Researcher: A tyrosine stands out among the leucines and isoleucines on the strands of this site. The target is tRNA pseudouridine32 synthase / 23S rRNA pseudouridine746 synthase from Gammaproteobacteria, possibly just one domain.

The target sequence is: MPLDPDFIYDPPQSDLEILYEDTDLIAINKPAGLLSVMGRLPEHQDSAYWRILQKIPQAKVLHRLDMATSGILIFAKHREAEVAMSR

The starting nanobody is: QVQLVESGGGLVQAGGSLRLSCAASGSTTIIDLMGWYRQAPGKQRDFLAVIFIDGSTNYADSVKGRFTISRDNAKNTAYLQMNSLKVEDTAVYYCAAVDLRPESYNYWGQGTQVTVSS

Computed backbone of the complex, before any changes:
């Protein structure tokens, strides 16, 4: 669902559950109610990608899940991994 | 396109065991990540277990020691062995998969019902 302009964003505050990590990739269990990537508005900055960037500054988005959806979300830890995944 | 089909659900008494299967079809490559979630009525979908192409695994704390995930890479199939089942394990169980190549795609199965009776 696209965000309603009157919608109040209140994502889960618990630490992200890390499902897998190696030198190239990190996979998390994205909880329902958390954005995959930052939105335009300052109040939409808190997202899975934002939280990952705090520990892995070179991380890149590979795919997204809808805010309401929980599931496995995978980030590349650096550009070379991102490029390798796009082939 | 990859399609995931769960099987092995059903009715079981508390303390019993079930083995779920998730077969992935339509892929020419071995799927990188396969996992299991479950959803009880009125609750959020919960992560249970994940297995990677190299065989490494991770489990939710609530099922460690009782559930074991495994896979057969030749068949692109993941399994969930569920032992010491409790009434609170009653849920629809969903297979999840992520195929990182050629691009990252998420897949879900339609779910299989597991009902644990006392």

Modeller: Numbering runs sequentially along each chain, and all substitutions are in the binder. The structures and binding outcomes are computational estimates, with nothing measured.

Researcher: Do valine 98 to phenylalanine and glutamate 103 to valine, both in CDR3, sacrifice binding strength?

Modeller: Yes, predicted strength drops, and no reliable pose emerges. Val98 rests against target Ile72 and Ile74, while Glu103 has no steady partner. A ring may overfill the valine's space, though either change could be responsible.

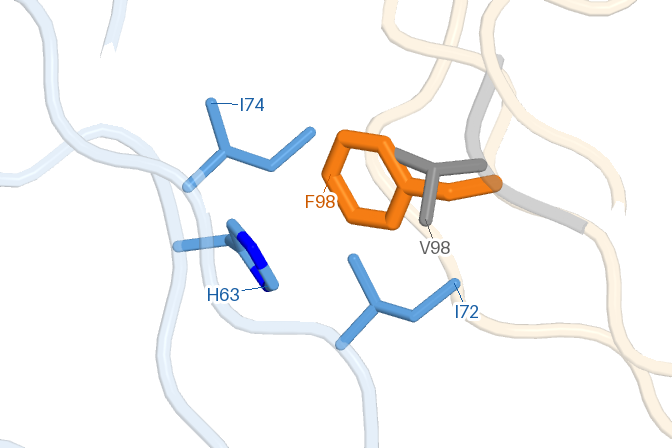
Valine 98 to phenylalanine near target His63, Ile72 and Ile74, with the old side chain gray, the new one orange and the target's residues blue. In every panel, a dashed line is a polar contact in that particular model; the text goes by what most predictions agree on, which may be fewer bonds.

Researcher: Is a variant with asparagine 58 to glutamate in CDR2 and serine 104 to asparagine in CDR3 worse than the parent?

Modeller: Yes, it is predicted to be worse, and its placement is uncertain. Asn58 hydrogen-bonds to the backbone of target Ile18 and lies against Leu19, while Ser104 touches target His63. Glutamate cannot donate that bond, which may contribute.

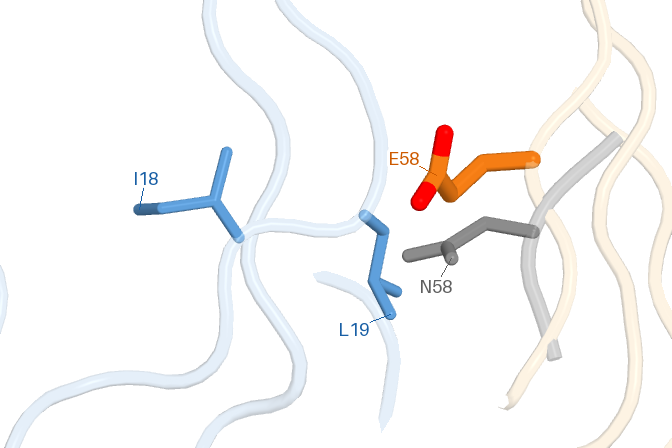
Asparagine 58 to glutamate beside target Ile18 and Leu19.

Researcher: I'm thinking about proline 102 to lysine in CDR3. Is it worth it?

Modeller: Not for binding, as no change is expected. The proline grazes target Ser86 and Arg87, and lysine finds no lasting partner. Elsewhere, gains and losses may offset: binder Phe52 reaches target Leu25, for example, while binder Asn106 loses its hydrogen bond to target His63.

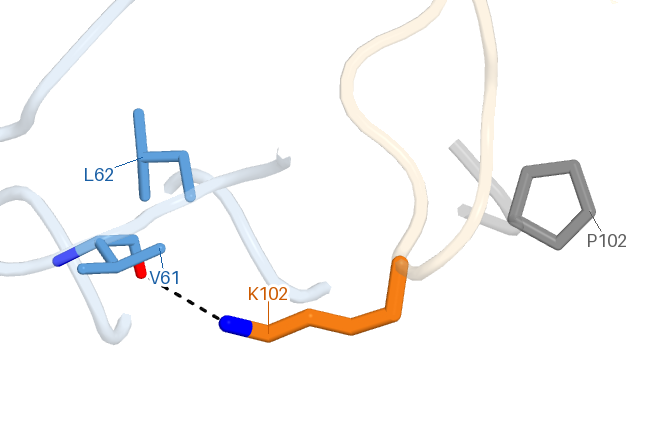
Proline 102 to lysine near target Val61 and Leu62, with the old binder laid onto the new pose.

Researcher: Do arginine 101 to lysine and proline 102 to tyrosine cost binding strength?

Modeller: No, predicted strength is preserved. Arg101 only brushes target Ala84 and Met85, lysine brushes Arg87 instead, and the new tyrosine makes no steady contact. This stretch of CDR3 seems peripheral enough to accept both.

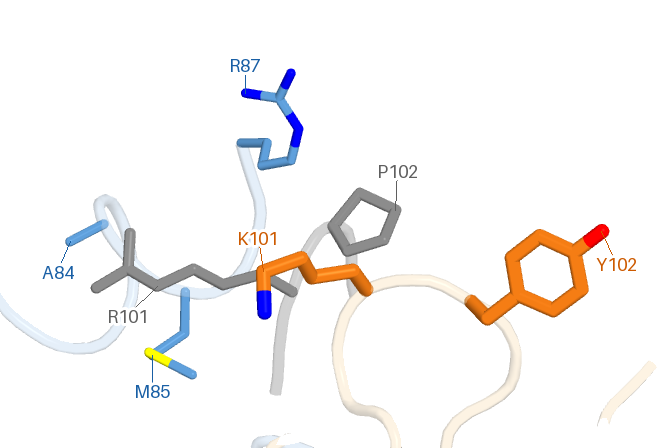
Arginine 101 to lysine and proline 102 to tyrosine near target Ala84, Met85 and Arg87.

Researcher: Does serine 56 to alanine in CDR2, with leucine 100 to arginine in CDR3, bind worse than the parent?

Modeller: Yes, in the prediction, which yields no dependable pose. Ser56 skims target Tyr20, while Leu100 sits against target Ile74 and Met85. A charge among those nonpolar side chains is a plausible cause, though the alanine cannot be cleared.

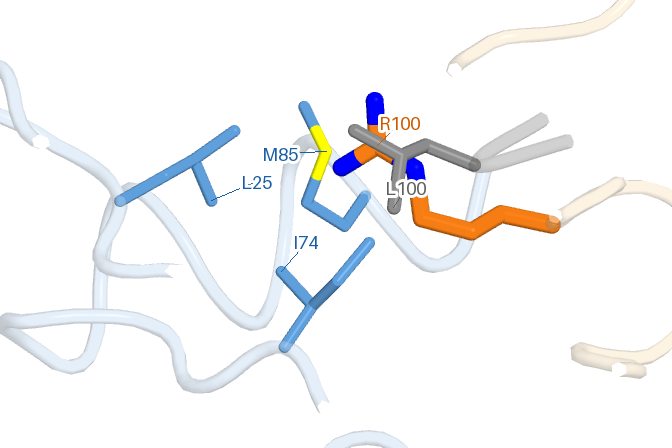
Leucine 100 to arginine near target Leu25, Ile74 and Met85.

Researcher: Are leucine 33 to isoleucine in CDR1 and leucine 100 to aspartate worthwhile?

Modeller: Probably not, since binding is predicted to fall and the pose is unresolved. Leu33 shares target Ile72 and Ile74 with binder Val98, and isoleucine branches differently. Both charges at 100 now accompany a loss, suggesting a nonpolar preference, but neither comes alone.

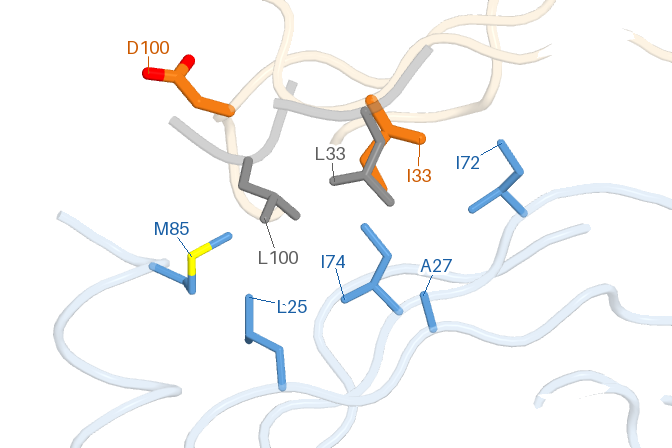
Leucine 33 to isoleucine and leucine 100 to aspartate near target Leu25, Ala27, Ile72, Ile74 and Met85.

Researcher: Does asparagine 58 to isoleucine sacrifice strength?

Modeller: Yes, modelled binding weakens, with no trustworthy pose. Isoleucine might suit target Leu19, but its side chain cannot hydrogen-bond to the Ile18 backbone. As the only change, it suggests that the asparagine's amide matters more than extra hydrophobic surface.

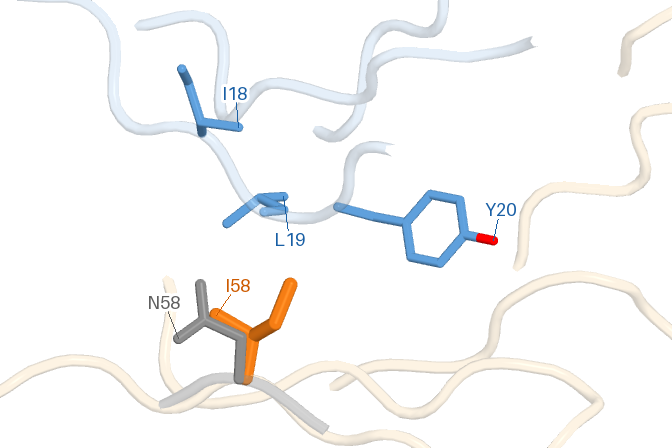
Asparagine 58 to isoleucine near target Ile18, Leu19 and Tyr20, with the variant laid onto the earlier design's pose.

Researcher: Is the serine 56 to glutamate variant worse than the parent?

Modeller: Yes, it is computed to be worse and cannot be placed confidently. Serine's faint contact with target Tyr20 hardly explains that. A long, charged side chain may fit poorly beside the ring or be repelled by the acidic target residues that follow it.

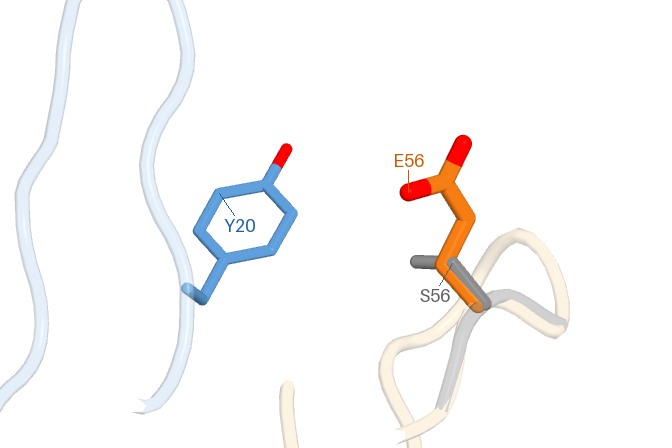
Serine 56 to glutamate beside target Tyr20, with the variant laid onto the earlier design's pose.

Researcher: What about phenylalanine 52 to tyrosine in CDR2 and tyrosine 105 to glutamine in CDR3?

Modeller: A gain in binding is predicted, so this becomes the parent. Tyr52 keeps phenylalanine's contact with target Tyr20 and adds Leu25, while neither residue at 105 engages the target steadily. Binder Asn58 loses its bond to the target's Ile18 backbone, and framework Tyr37 and Trp108 leave target Gly71. The wider packing may help, but the credit belongs to the pair.

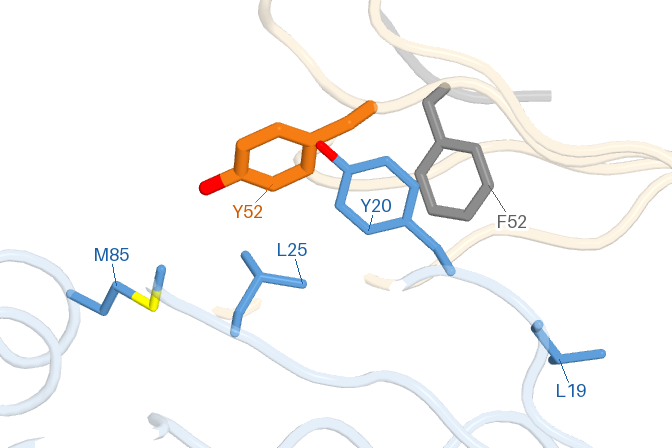
Phenylalanine 52 to tyrosine near target Leu19, Tyr20, Leu25 and Met85.

Researcher: Do leucine 33 to alanine and tyrosine 52 to threonine give up strength?

Modeller: No, predicted strength holds, and the parent stays. Leu33 touches target Tyr20, Ile72 and Ile74, whereas alanine just grazes Ile74. Threonine keeps Tyr20 but loses Leu25, and binder Val98 gains target His63. With so much packing gone, the contacts don't explain the tie, though a ring at 52 appears dispensable.

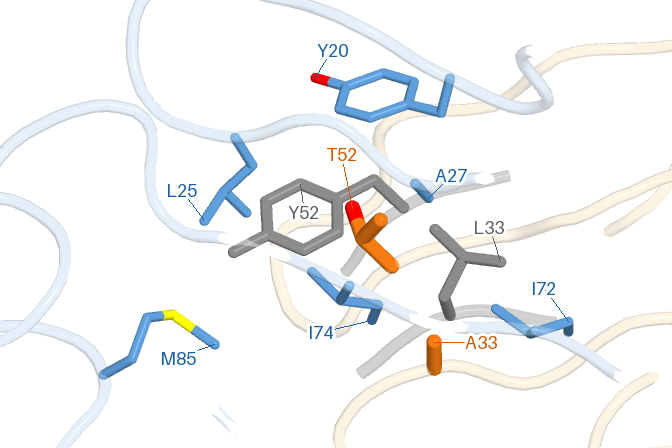
Tyrosine 52 to threonine and leucine 33 to alanine near target Tyr20, Leu25, Ala27, Ile72, Ile74 and Met85.

Researcher: Is asparagine 58 to valine, with alanine 96 to tryptophan in CDR3, worse than the parent?

Modeller: Yes, it is predicted worse, with no settled pose. In this parent Asn58 hydrogen-bonds to the backbone of target Leu19, which valine's side chain cannot do. Ala96 lies at the edge of target Ile72, where tryptophan may also be too bulky.

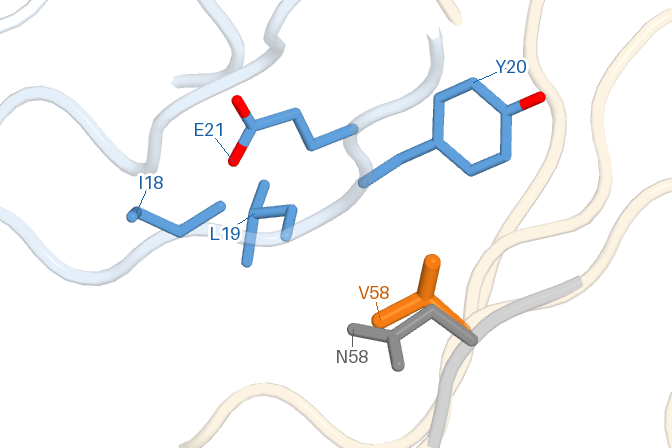
Asparagine 58 to valine near target Ile18, Leu19, Tyr20 and Glu21, with the variant laid onto the earlier design's pose.

Researcher: Is there anything to gain from valine 50 to leucine and aspartate 54 to arginine, both in CDR2?

Modeller: No change in binding is expected. Leucine preserves valine's nonpolar contact with target Leu19, and arginine loses aspartate's light touch on Tyr20. Binder Ser56 gains a hydrogen bond to that tyrosine, perhaps offset as binder Tyr37 leaves target Asn29 and binder Leu33 leaves target Ile72.

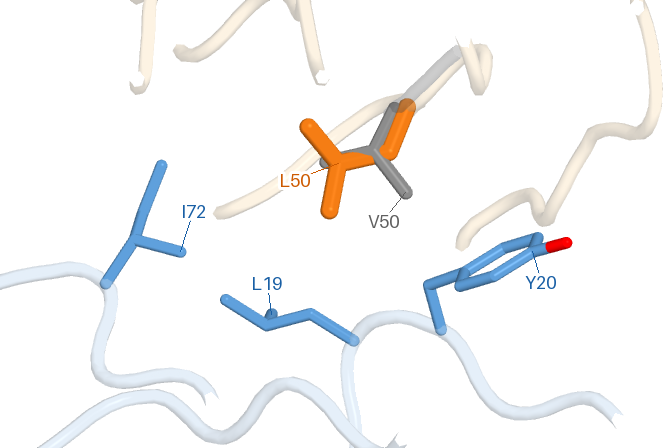
Valine 50 to leucine near target Leu19, Tyr20 and Ile72.

Researcher: Do serine 56 to threonine and serine 104 to glutamate sacrifice strength?

Modeller: Yes, predicted strength falls. Threonine lies against target Tyr20 as serine does in this parent, but glutamate loses Ser104's contact with target His63. That is the visible difference, although the threonine could also contribute.

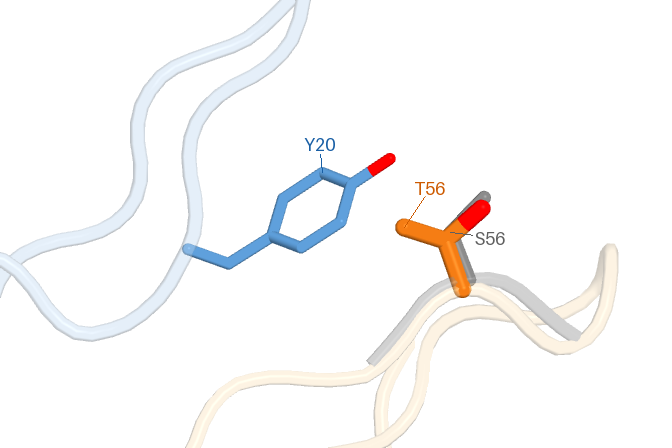
Serine 56 to threonine beside target Tyr20.

Researcher: Is serine 104 to histidine worse than the parent?

Modeller: Yes, it is modelled as worse. Histidine keeps the contact with target His63, adds packing against Leu62 and hydrogen-bonds to that leucine's backbone. The contacts don't account for the loss, a reminder that touching more of the target need not help.

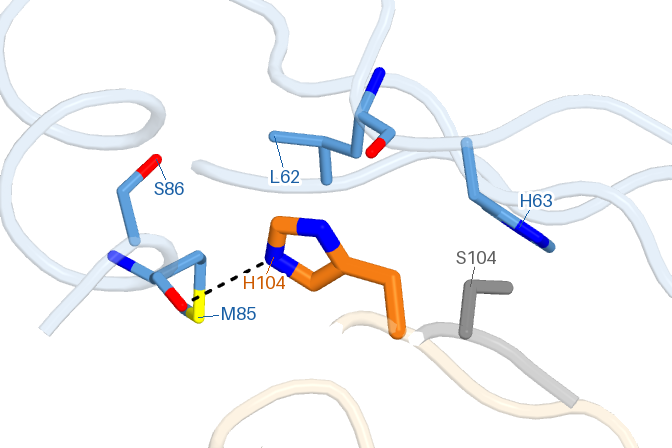
Serine 104 to histidine near target Leu62, His63, Met85 and Ser86.

Researcher: Is proline 102 to leucine worthwhile together with serine 104 to histidine?

Modeller: Probably, yes. Binding is predicted to improve, and both carry forward. Neither proline nor leucine has a steady partner, and position 104 now loses target His63. Binder Asn106 trades target Leu65 for Gly71, while binder Leu33 leaves target Ile72 and Ile74. Since histidine alone is predicted to hurt, the leucine makes the difference here, perhaps because removing proline lets CDR3 change shape.

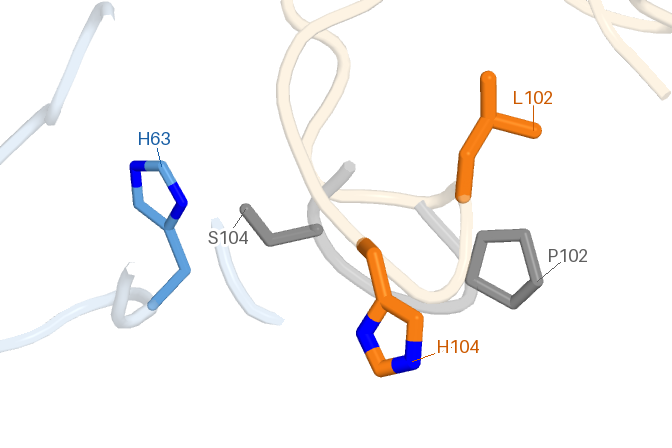
Serine 104 to histidine and proline 102 to leucine, with target His63.

Researcher: Do leucine 33 to tyrosine and asparagine 106 to tyrosine, in CDR3, cost strength?

Modeller: Yes, the predicted loss is large, and no convincing pose remains. Leu33 now rests on target Tyr20, while Asn106 fits against target Gly71 and Ile72 and hydrogen-bonds to the Ile72 backbone. Either ring could crowd the strands, and replacing asparagine probably forfeits that bond.

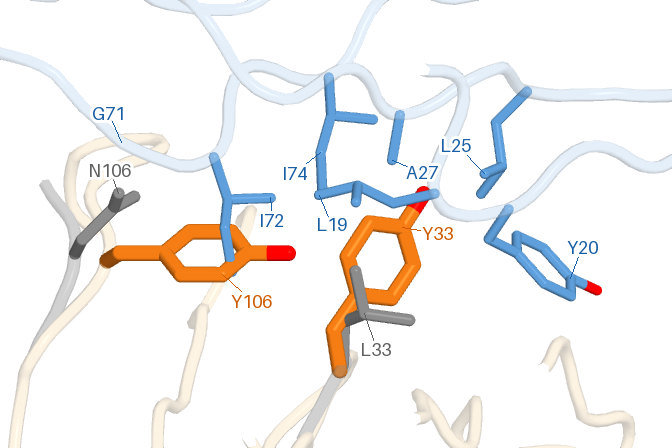
Asparagine 106 to tyrosine and leucine 33 to tyrosine near target Tyr20, Gly71, Ile72 and Ile74, with the variant laid onto the earlier design's pose.

Researcher: Is valine 50 to isoleucine, with arginine 101 to tyrosine, worse than the parent?

Modeller: Yes, predicted binding is weaker. Isoleucine retains valine's contacts with target Leu19 and Tyr20, and position 101 shifts from grazing target Arg87 to grazing Ala84. Binder Leu33 and His104 even gain target Ile74 and Leu62, respectively, so the contacts leave this loss unexplained.

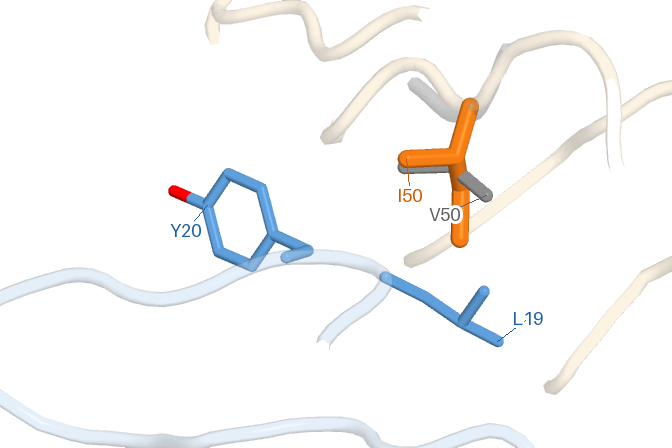
Valine 50 to isoleucine beside target Leu19 and Tyr20.

Researcher: I'm considering tyrosine 52 to isoleucine. Is it worth it?

Modeller: Probably, yes, as a large gain in binding is predicted. Isoleucine gives up target Leu25 but stays against Tyr20, and binder Leu33 regains target Ile72 and Ile74. A compact, branched side chain may let the neighboring nonpolar surfaces close together better than the ring does.

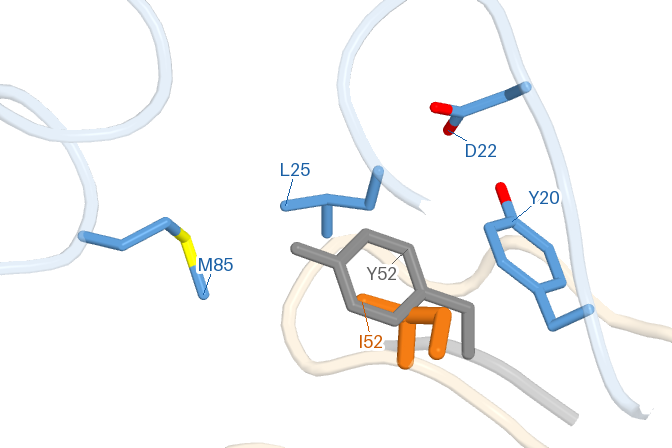
Tyrosine 52 to isoleucine near target Tyr20, Asp22, Leu25 and Met85.

Researcher: Which design is best overall?

Modeller: The one from that step, with a confidently modelled interface and predicted binding far better than the start. It carries Ile52, Leu102, His104 and Gln105.

Its sequence is: QVQLVESGGGLVQAGGSLRLSCAASGSTTIIDLMGWYRQAPGKQRDFLAVIIIDGSTNYADSVKGRFTISRDNAKNTAYLQMNSLKVEDTAVYYCAAVDLRLEHQNYWGQGTQVTVSS

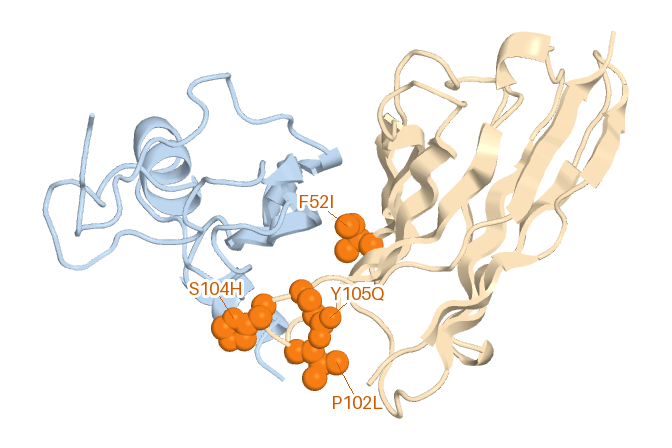
The whole final complex, with the target pale blue, the binder pale orange and side chains that differ from the start as orange spheres.

Researcher: So what does this target want from a binder?

Modeller: The predictions favor moderately sized nonpolar side chains over its strands. Binder Leu33 and Val98 cover target Ile72 and Ile74, and Leu100 meets target Leu62, His63 and Met85. Binder Val50, Ile52 and Ser56 gather around target Tyr20, with isoleucine clearly preferred to tyrosine at 52. Framework Tyr37 and Phe47 rest on target Ile72 and Leu19, respectively.

They also favor keeping binder Asn58 and Asn106, which hydrogen-bond to the target backbone at Leu19 and Ile72. Binder His104 helps only alongside Leu102. Binder Asp54 sits near the like charge of target Asp22, though the variant with arginine there shows no predicted gain.

The predictions argue against isoleucine at 58 and glutamate at 56, each unfavorable alone. With less certainty, because those substitutions come in pairs, they discourage charge at 100 and bulky rings at 33, 96, 98 and 106.